Mutating a nanobody against an ArnR1-like winged helix protein

Target, an ArnR1-like winged helix-turn-helix domain-containing protein from Sulfodiicoccus acidiphilus: MRMLNKRELAIYLELRRKFGYLPFNIGDALSHMRPYFSPKVVLSVLRYLIKSGLVSEIDNFTFKLNDLEDYLFIDVVYPYLLRKASLRRRSQR

Starting nanobody (VHH): QVQLQESGGGLVQAGGSLRLSCAASGSGFYIIYMGWYRQAPGKQRELLASISFSGRIIYADSVKDRFTISRDNAKNTVYLQINSLKPEDTAVYYCNSGVVTDGGNRGVYWGQGTQVTVSS

Co-folded model of the target and the binder:
């Protein structure tokens, strides 16, 4: 999984500032982000955030943000540590 | 696959309390969050409370003074203590979880629901 770019991070954090971790519908998100980004850009970013696990789709058109630190642990830290443990076992043979 | 099973619902008088439980079972998954929703007839499903992987707790404003979420990580179980129940709390209560499964796929899972009925 690639690192979030500036646009993706800005949209995630601004939606977090507005909605916290409470459910929100897509219309409210698009309206809130309108001063900064077109609906097309926001929707494209939301699709990636869902794929990455930073956003969960609760119902059709209803979403919630997930904790950024949890995402980092699950997607970056745990996979890295498991790989380091595997390499260490091989080198000790 | 992940399965969620709610329990602890039932009939209770106004002013009473219930403790709901939700156990996540299966293999090959990590839990991103667990939470509770409810849905009354003719209404949209609403968030009540959620607890994240790291333990961040969120409550809906409508219930934050009366409901308490907690968990037991060893049992993959989340609890909802619901106090000072009112007739308007009558609903089906659903457990919800976001998970990462084997292979890194993400999914959102729901339990079957448990009925809470509050009589006046």
């Amino acid at each position: 999984m690639r690192m979030l770019n500036k646009r993706e991070l800005a949209i995630y954090l601004e939606l977090r500032r507005k909605f916290g971790y409470l459910p929100f519908n897509i219309g409210d998100a698009l309206s809130h982000m309108r001063p900064y980004f077109s609906p097309k850009v926001v929707l494209s970013v939301l699709r990636y955030l869902i794929k990455s696990g930073l956003v969960s789709e609760i119902d059709n058109f209803t979403f919630k943000l997930n904790d950024l630190e949890d995402y980092l642990f699950i997607d970056v830290v745990y996979p890295y540590l498991l790989r380091k443990a595997s390499l260490r076992r091989r080198s000790q043979r | 696959q992940v399965q969620l099973q709610e329990s602890g619902g039932g009939l209770v008088q106004a002013g009473g309390s219930l403790r709901l439980s939700c156990a996540a079972s299966g293999s090959g998954f990590y839990i991103i969050y667990m939470g509770w929703y409810r849905q009354a007839p003719g209404k949209q499903r609403e968030l009540l409370a959620s607890i994240s992987f790291s333990g961040r707790i969120i409550y809906a404003d409508s219930v934050k003074d009366r409901f308490t979420i907690s968990r037991d990580n060893a049992k993959n179980t989340v609890y909802l203590q619901i106090n000072s129940l009112k007739p308007e709390d009558t609903a089906v209560y659903y457990c919800n979880s976001g998970v990462v499964t084997d292979g890194g796929n993400r999914g959102v899972y729901w339990g079957q629901g448990t009925q809470v009925t509050v009589s006046s």

The site on the target included helical residues (Ser52, Asp70, Tyr71, Ile74, Asp75), strand residues (Ser56 to Asp59, Lys64) and loop residues (Tyr21 to Pro23, Gly53, Asn66, Asp67). Numbering is sequential along each chain and follows no antibody scheme. All structures and effects described here were computed by structure prediction, and none was measured. The starting nanobody, which could not be placed reliably on the target, served as the first running best.

1. Mutating tyrosine 33 to lysine in CDR1 and phenylalanine 53 to leucine in CDR2 gave a variant that ranked worse than the start. Two aromatic rings were removed and a positive charge was added. Neither design had a dependable pose, so contacts could not explain the difference, and the start remained the running best.

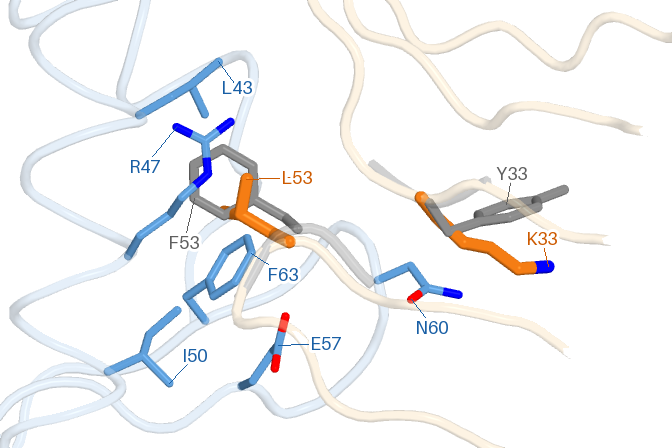
Tyrosine 33 to lysine and phenylalanine 53 to leucine, with the old binder laid onto the new pose, old side chains gray, new ones orange, and target residues including Arg47, Ile50 and Phe63 blue. Each close-up shows one of several predicted models, with close polar atoms joined by dashes; the text follows the consensus of the predictions, so the two can differ.

2. Tyrosine 33 to tryptophan, together with isoleucine 58 to threonine in CDR2, was predicted to improve binding. A defined pose emerged in which Trp33 lay against target Ser56 and Asn66 and hydrogen-bonded to Tyr71, while Thr58 grazed target Tyr21 and Leu22. The broad indole may have helped seat CDR1, although the two mutations were not separated. Both were carried forward.

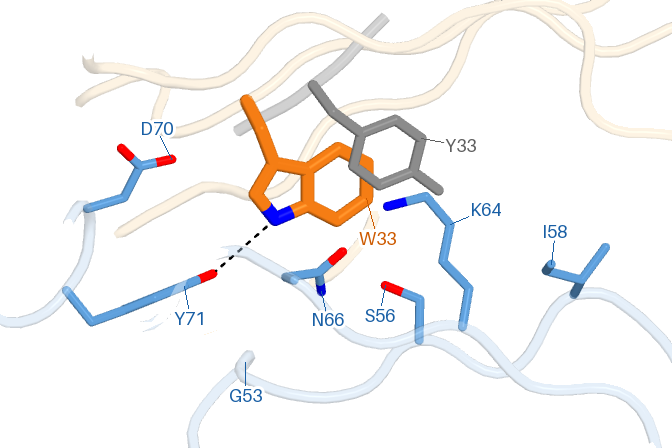
Tyrosine 33 to tryptophan, among target residues including Ser56, Lys64, Asn66 and Tyr71.

3. With serine 50 changed to alanine in CDR2, the modelled interaction got weaker. Either residue only brushed target Lys64, and binder Arg45 gained a contact with target Ile58. The hydroxyl may have suited this polar neighbourhood, but the contacts offered no clear explanation. Ser50 was retained.

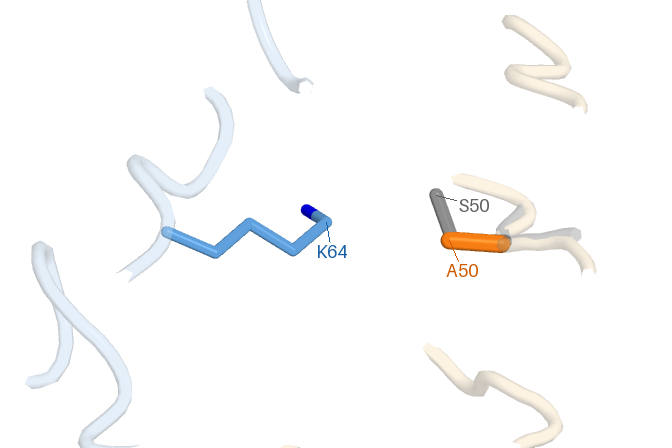
Serine 50 to alanine, beside target Lys64.

4. A CDR2 variant combining phenylalanine 53 to leucine with threonine 58 to serine was expected to reduce affinity. Leu53 preserved the backbone hydrogen bond and packing with target Asp70 but lacked the ring's contact with Tyr78. Ser58 still skimmed target Tyr21 but no longer reached Leu22. Either smaller side chain could have cost useful surface, and neither was kept.

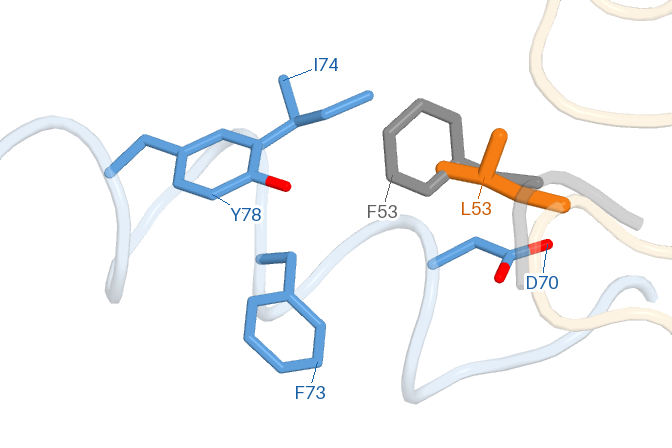
Phenylalanine 53 to leucine, with target Asp70, Phe73, Ile74 and Tyr78.

5. Phenylalanine 53 to isoleucine, made alone, ranked worse. Ile53 still rested on target Asp70, but lost the backbone hydrogen bond to it and the contact with Tyr78. New hydrogen bonds from binder Ser52 and Ser54 to Asp70, and packing of binder Arg45 on target Ile58, did not compensate. A β-branched side chain may have fitted this loop poorly, and Phe53 stayed.

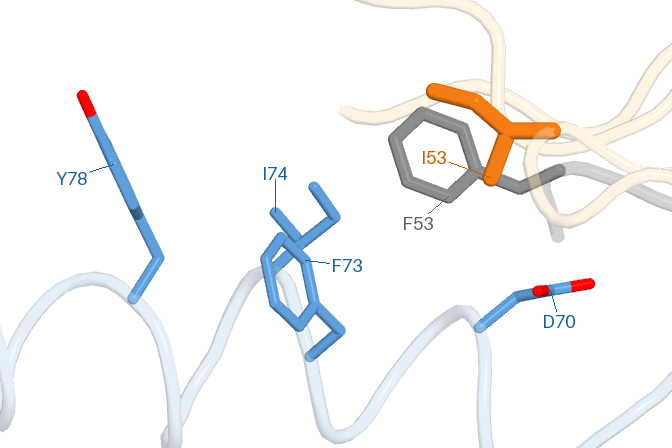
Phenylalanine 53 to isoleucine, near target Asp70, Phe73, Ile74 and Tyr78.

6. Changing serine 52 to histidine in CDR2 was predicted to impair binding severely. The serine had made only glancing contact with target Asp67 and Asp70, yet the variant could no longer be placed with confidence. There was probably too little room for a ring beside these aspartates. The mutation was dropped.

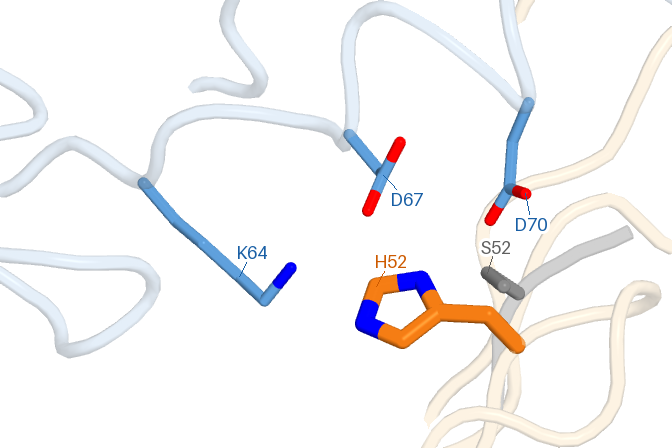
Serine 52 to histidine, with target Lys64, Asp67 and Asp70.

7. The modelled interaction got stronger on mutating isoleucine 32 to methionine in CDR1. Both residues packed against target Asp70, Tyr71 and Ile74, so the flexible, unbranched methionine may simply have fitted that surface better. Binder Trp33 moved its hydrogen bond from target Tyr71 to Asn66 and gained packing on Lys64. Binder Ser52 formed a hydrogen bond to Asp70, while Phe53 lost contact with target Tyr78. This variant became the running best.

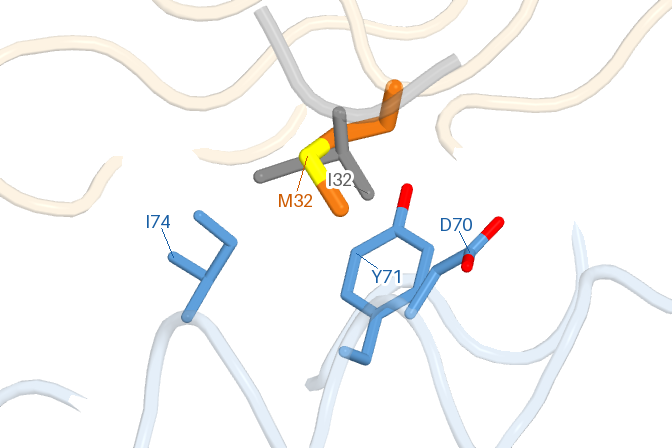
Isoleucine 32 to methionine, against target Asp70, Tyr71 and Ile74.

8. Serine 54 to threonine and arginine 56 to lysine, both in CDR2, together ranked far worse. Ser54 had hydrogen-bonded to target Asp70 through backbone and side chain, and Arg56 had lain on target Tyr21 while forming a salt bridge with Asp67. The variant had no reliable pose and was discarded. A hydroxyl and a positive charge were both preserved, which suggested that shape mattered at one or both positions.

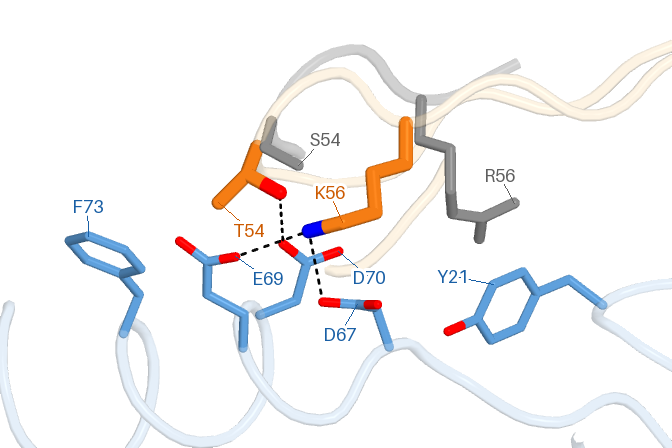
Serine 54 to threonine and arginine 56 to lysine, near target residues including Tyr21, Asp67 and Asp70.

9. On its own, arginine 56 to tyrosine was expected to reduce affinity sharply. Tyrosine could in principle stack on target Tyr21, but it could not replace the salt bridge to Asp67, and no trustworthy pose remained. This patch appeared to favor arginine's combination of a flat end group and a positive charge. Arg56 was kept.

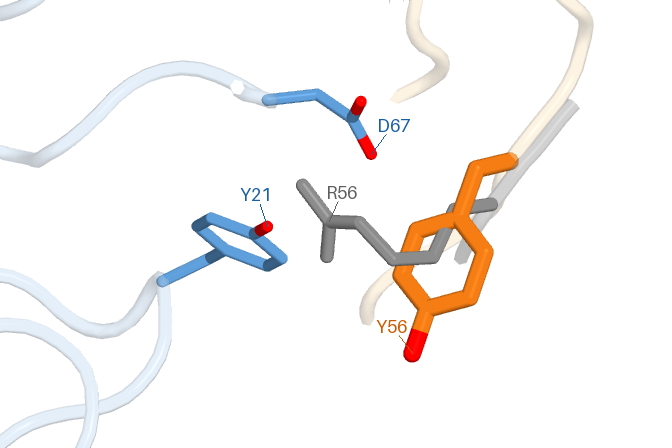
Arginine 56 to tyrosine, with target Tyr21 and Asp67.

10. Pairing phenylalanine 53 to leucine with tyrosine 59 to arginine in CDR2 was predicted to improve binding. Leu53 kept the backbone hydrogen bond to target Asp70 and the packing on Asp70 and Ile74. Tyr59 had grazed target Leu22, whereas Arg59 had no consistent partner, and binder Val108 gained contact with target Ser56. Unlike in variant 4, Phe53 had no Tyr78 contact to lose, which may have made leucine acceptable. Neither mutation could be credited alone, and both entered the running best.

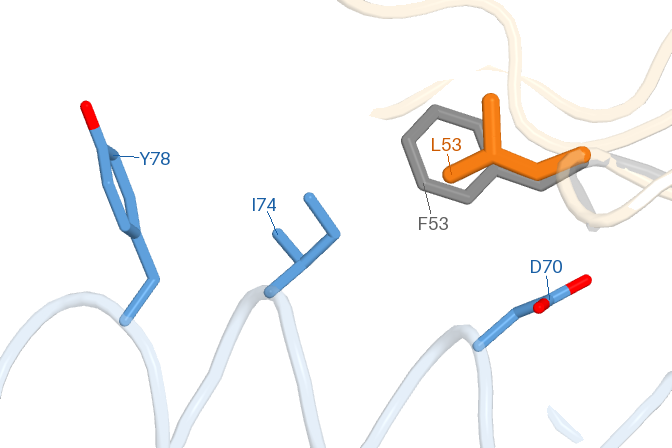
Phenylalanine 53 to leucine, beside target Asp70, Ile74 and Tyr78.

11. Tyrosine 30 to arginine in CDR1, with asparagine 105 to tyrosine in CDR3, was expected to enhance affinity. Tyr30 had made no lasting contact, but Arg30 lay against target Ile74, presumably through its aliphatic stem, while binder Leu53 withdrew from that residue. Position 105 had no stable partner before or after. The contacts pointed to Arg30 without excluding an indirect effect of Tyr105, and both were carried forward.

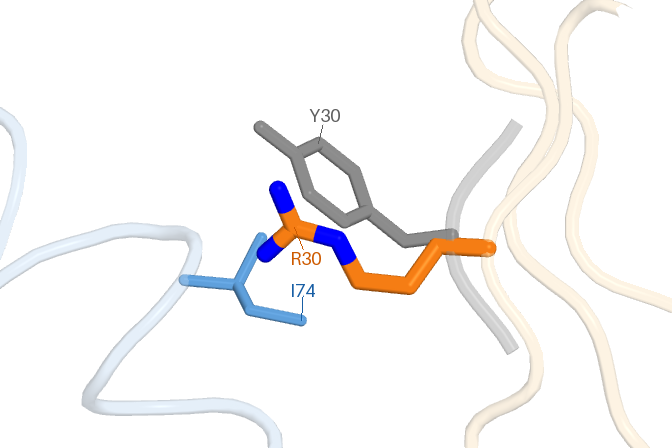
Tyrosine 30 to arginine, next to target Ile74.

12. After serine 52 to aspartate in CDR2 and asparagine 96 to tyrosine in CDR3, the modelled interaction got much weaker. Ser52 had lightly touched target Asp67 and Asp70, as Asn96 had target Ile58, and the variant lacked a dependable pose. Repulsion among the three carboxylates was a plausible cause, though the bulk of Tyr96 could also have contributed. The running best was unchanged.

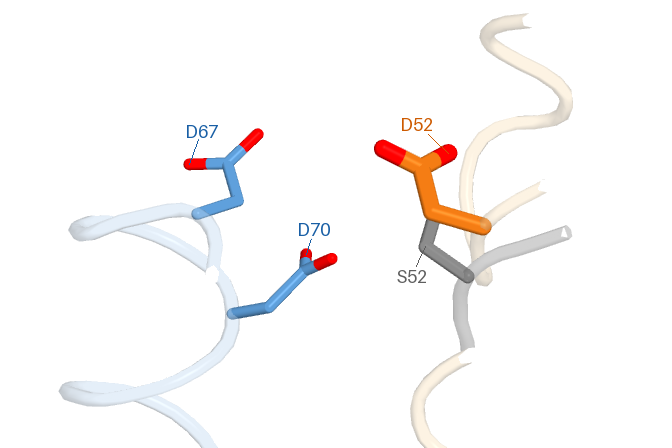
Serine 52 to aspartate, near target Asp67 and Asp70.

13. Reverting methionine 32 to isoleucine and threonine 58 to isoleucine ranked far worse. Binder Ile58 packed on target Tyr21 and Leu22, as Thr58 by now did, but Ile32 held none of methionine's contacts with target Asp70, Tyr71 and Ile74. Binder Arg30 also left Ile74, and Trp33 shifted from target Asn66 toward Ser56 and Ile58. This loosening of CDR1 from the helix agreed with the preference for methionine in variant 7, although position 58 may have shared in the loss. Neither reversion was kept.

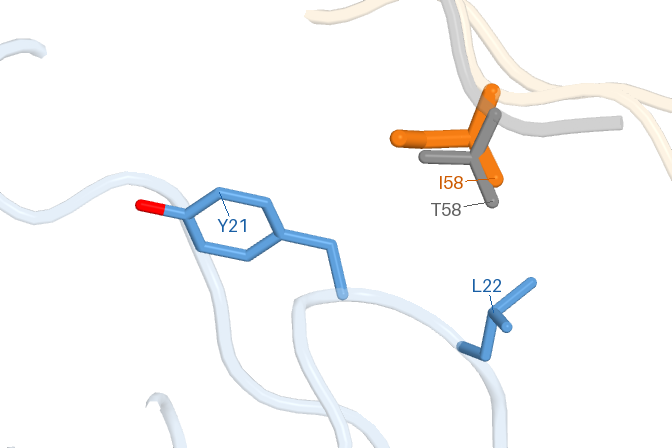
Threonine 58 to isoleucine, with target Tyr21 and Leu22.

14. Tryptophan 33 to tyrosine plus arginine 56 to leucine was predicted to impair binding. Tyr33 still packed on target Asn66, but hydrogen-bonded to Ser56 instead and lost Lys64. Leu56 touched target Tyr21 and Asp67 with no charge for a salt bridge. Added contacts from binder Leu47, Ser52 and Ser54 to target Leu22, Asp67 and Asp70, respectively, apparently did not make up the difference, and the variant was set aside.

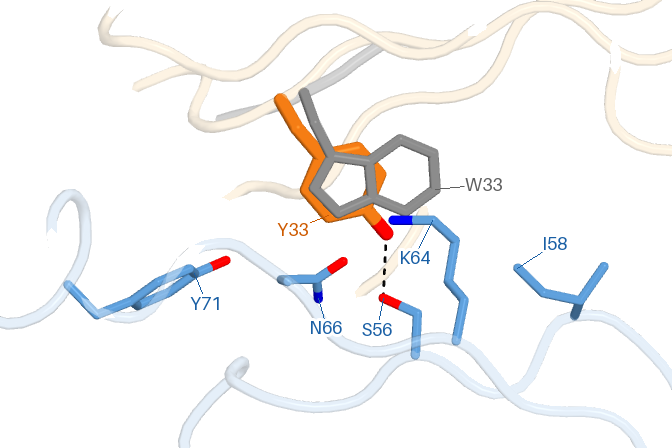
Tryptophan 33 to tyrosine, among target Ser56, Ile58, Lys64, Asn66 and Tyr71.

15. Serine 52 to lysine with serine 54 to aspartate was expected to reduce affinity greatly. Ser52 had sat at the edge of target Asp67 and Asp70, Ser54 had hydrogen-bonded to Asp70, and the variant could not be positioned reliably. Lysine may have been too long despite its complementary charge, while Asp54 would have put an acid beside an acid. Both serines stayed.

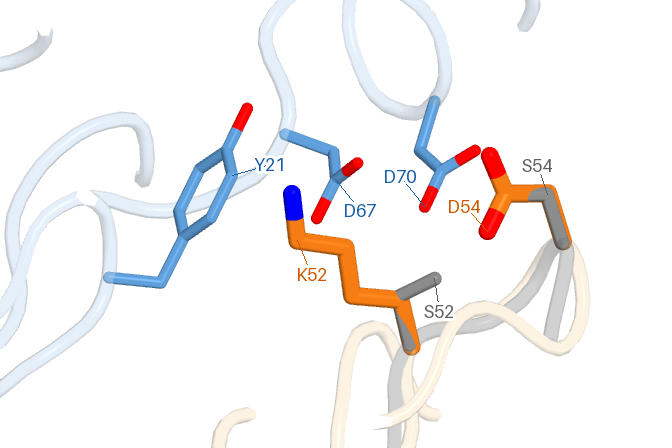
Serine 52 to lysine and serine 54 to aspartate, with the variant laid onto the earlier design's pose beside target Tyr21, Asp67 and Asp70.

16. The variant carrying serine 52 to alanine and threonine 58 to aspartate ranked far worse. Ala52 only brushed target Asp70, and Asp58 made faint contact with target Tyr21 and Leu22, where threonine had packed. Binder Met32 lost target Asp70 and Tyr71, Arg30 moved from target Ile74 to Tyr78, and Trp33 engaged target Ser56. A carboxylate probably suited the largely nonpolar loop poorly, but the missing serine hydroxyl could also have mattered. Both mutations were dropped.

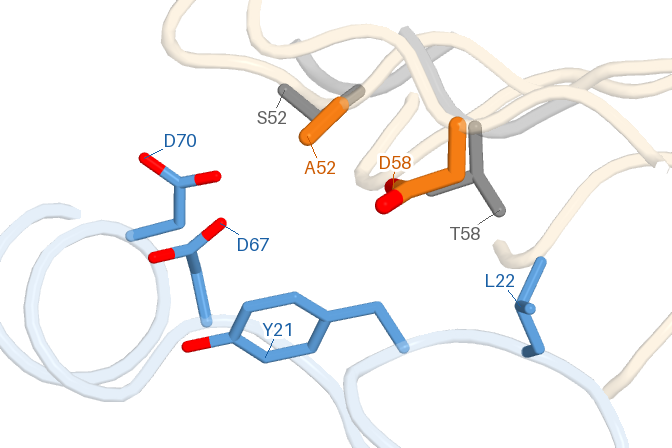
Threonine 58 to aspartate and serine 52 to alanine, with target Tyr21, Leu22, Asp67 and Asp70.

17. Reverting arginine 30 to tyrosine and leucine 53 to phenylalanine made the modelled interaction much weaker. Phe53 kept the interactions with target Asp70 and reached Ile74, but Tyr30 scarcely met Ile74, where arginine had packed. Binder Met32 lost target Asp70 and Tyr71, and Trp33 slid from target Asn66 toward Ser56 and Ile58. Two rings near Ile74 may have crowded CDR1 out of position. The running best stood.

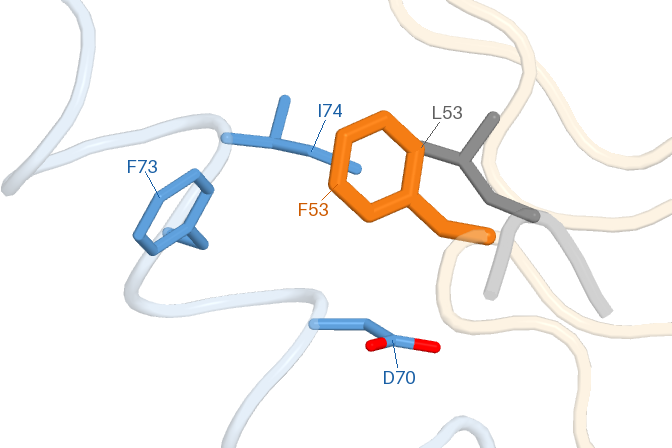
Leucine 53 to phenylalanine, beside target Asp70, Phe73 and Ile74.

The best design overall was variant 11: QVQLQESGGGLVQAGGSLRLSCAASGSGFRIMWMGWYRQAPGKQRELLASISLSGRITRADSVKDRFTISRDNAKNTVYLQINSLKPEDTAVYYCNSGVVTDGGYRGVYWGQGTQVTVSS

It ranked far better than the start and had a confidently predicted interface. It differed from the start by Arg30, Met32, Trp33, Leu53, Thr58, Arg59 and Tyr105.

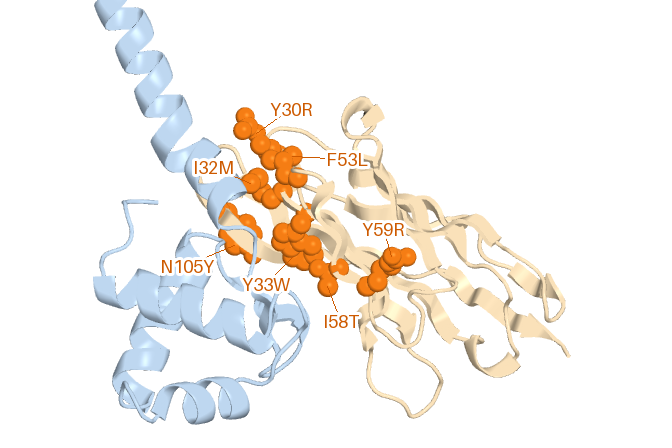
The whole final complex, with the target pale blue, the binder pale orange and the side chains that differ from the start as orange spheres.

Outside the first two CDRs, several unmutated residues supported this interface, although their preferences went untested. Framework Tyr37 and Trp110 lay on target Ile58, and Leu47 on target Pro23. In CDR3, Val108 touched target Ser56, while Arg106 formed a salt bridge with target Asp75 and a hydrogen bond to the backbone of target Ser52.

In CDR1, the predictions favored long, flexible side chains against the target helix: methionine at 32 across Asp70, Tyr71 and Ile74, and arginine at 30 on Ile74. At 33 they favored tryptophan, a large ring able to cover target Lys64 and Asn66 and donate a hydrogen bond.

In CDR2, they favored serines at 50, 52 and 54, the last two near the target's acidic Asp67 and Asp70. Leucine at 53 kept a backbone hydrogen bond to Asp70, arginine at 56 spanned target Tyr21 and Asp67, and a compact, neutral threonine at 58 rested on target Tyr21 and Leu22. Single mutations supported Met32, Ser50, Ser52 and Arg56, whereas the other preferences came from paired mutations and were less certain.

The predictions argued against bulk or charge at binder position 52, isoleucine at 32 or 53, acidic side chains at 54 or 58, aromatic rings at 30 and 53 together, and replacement of Arg56.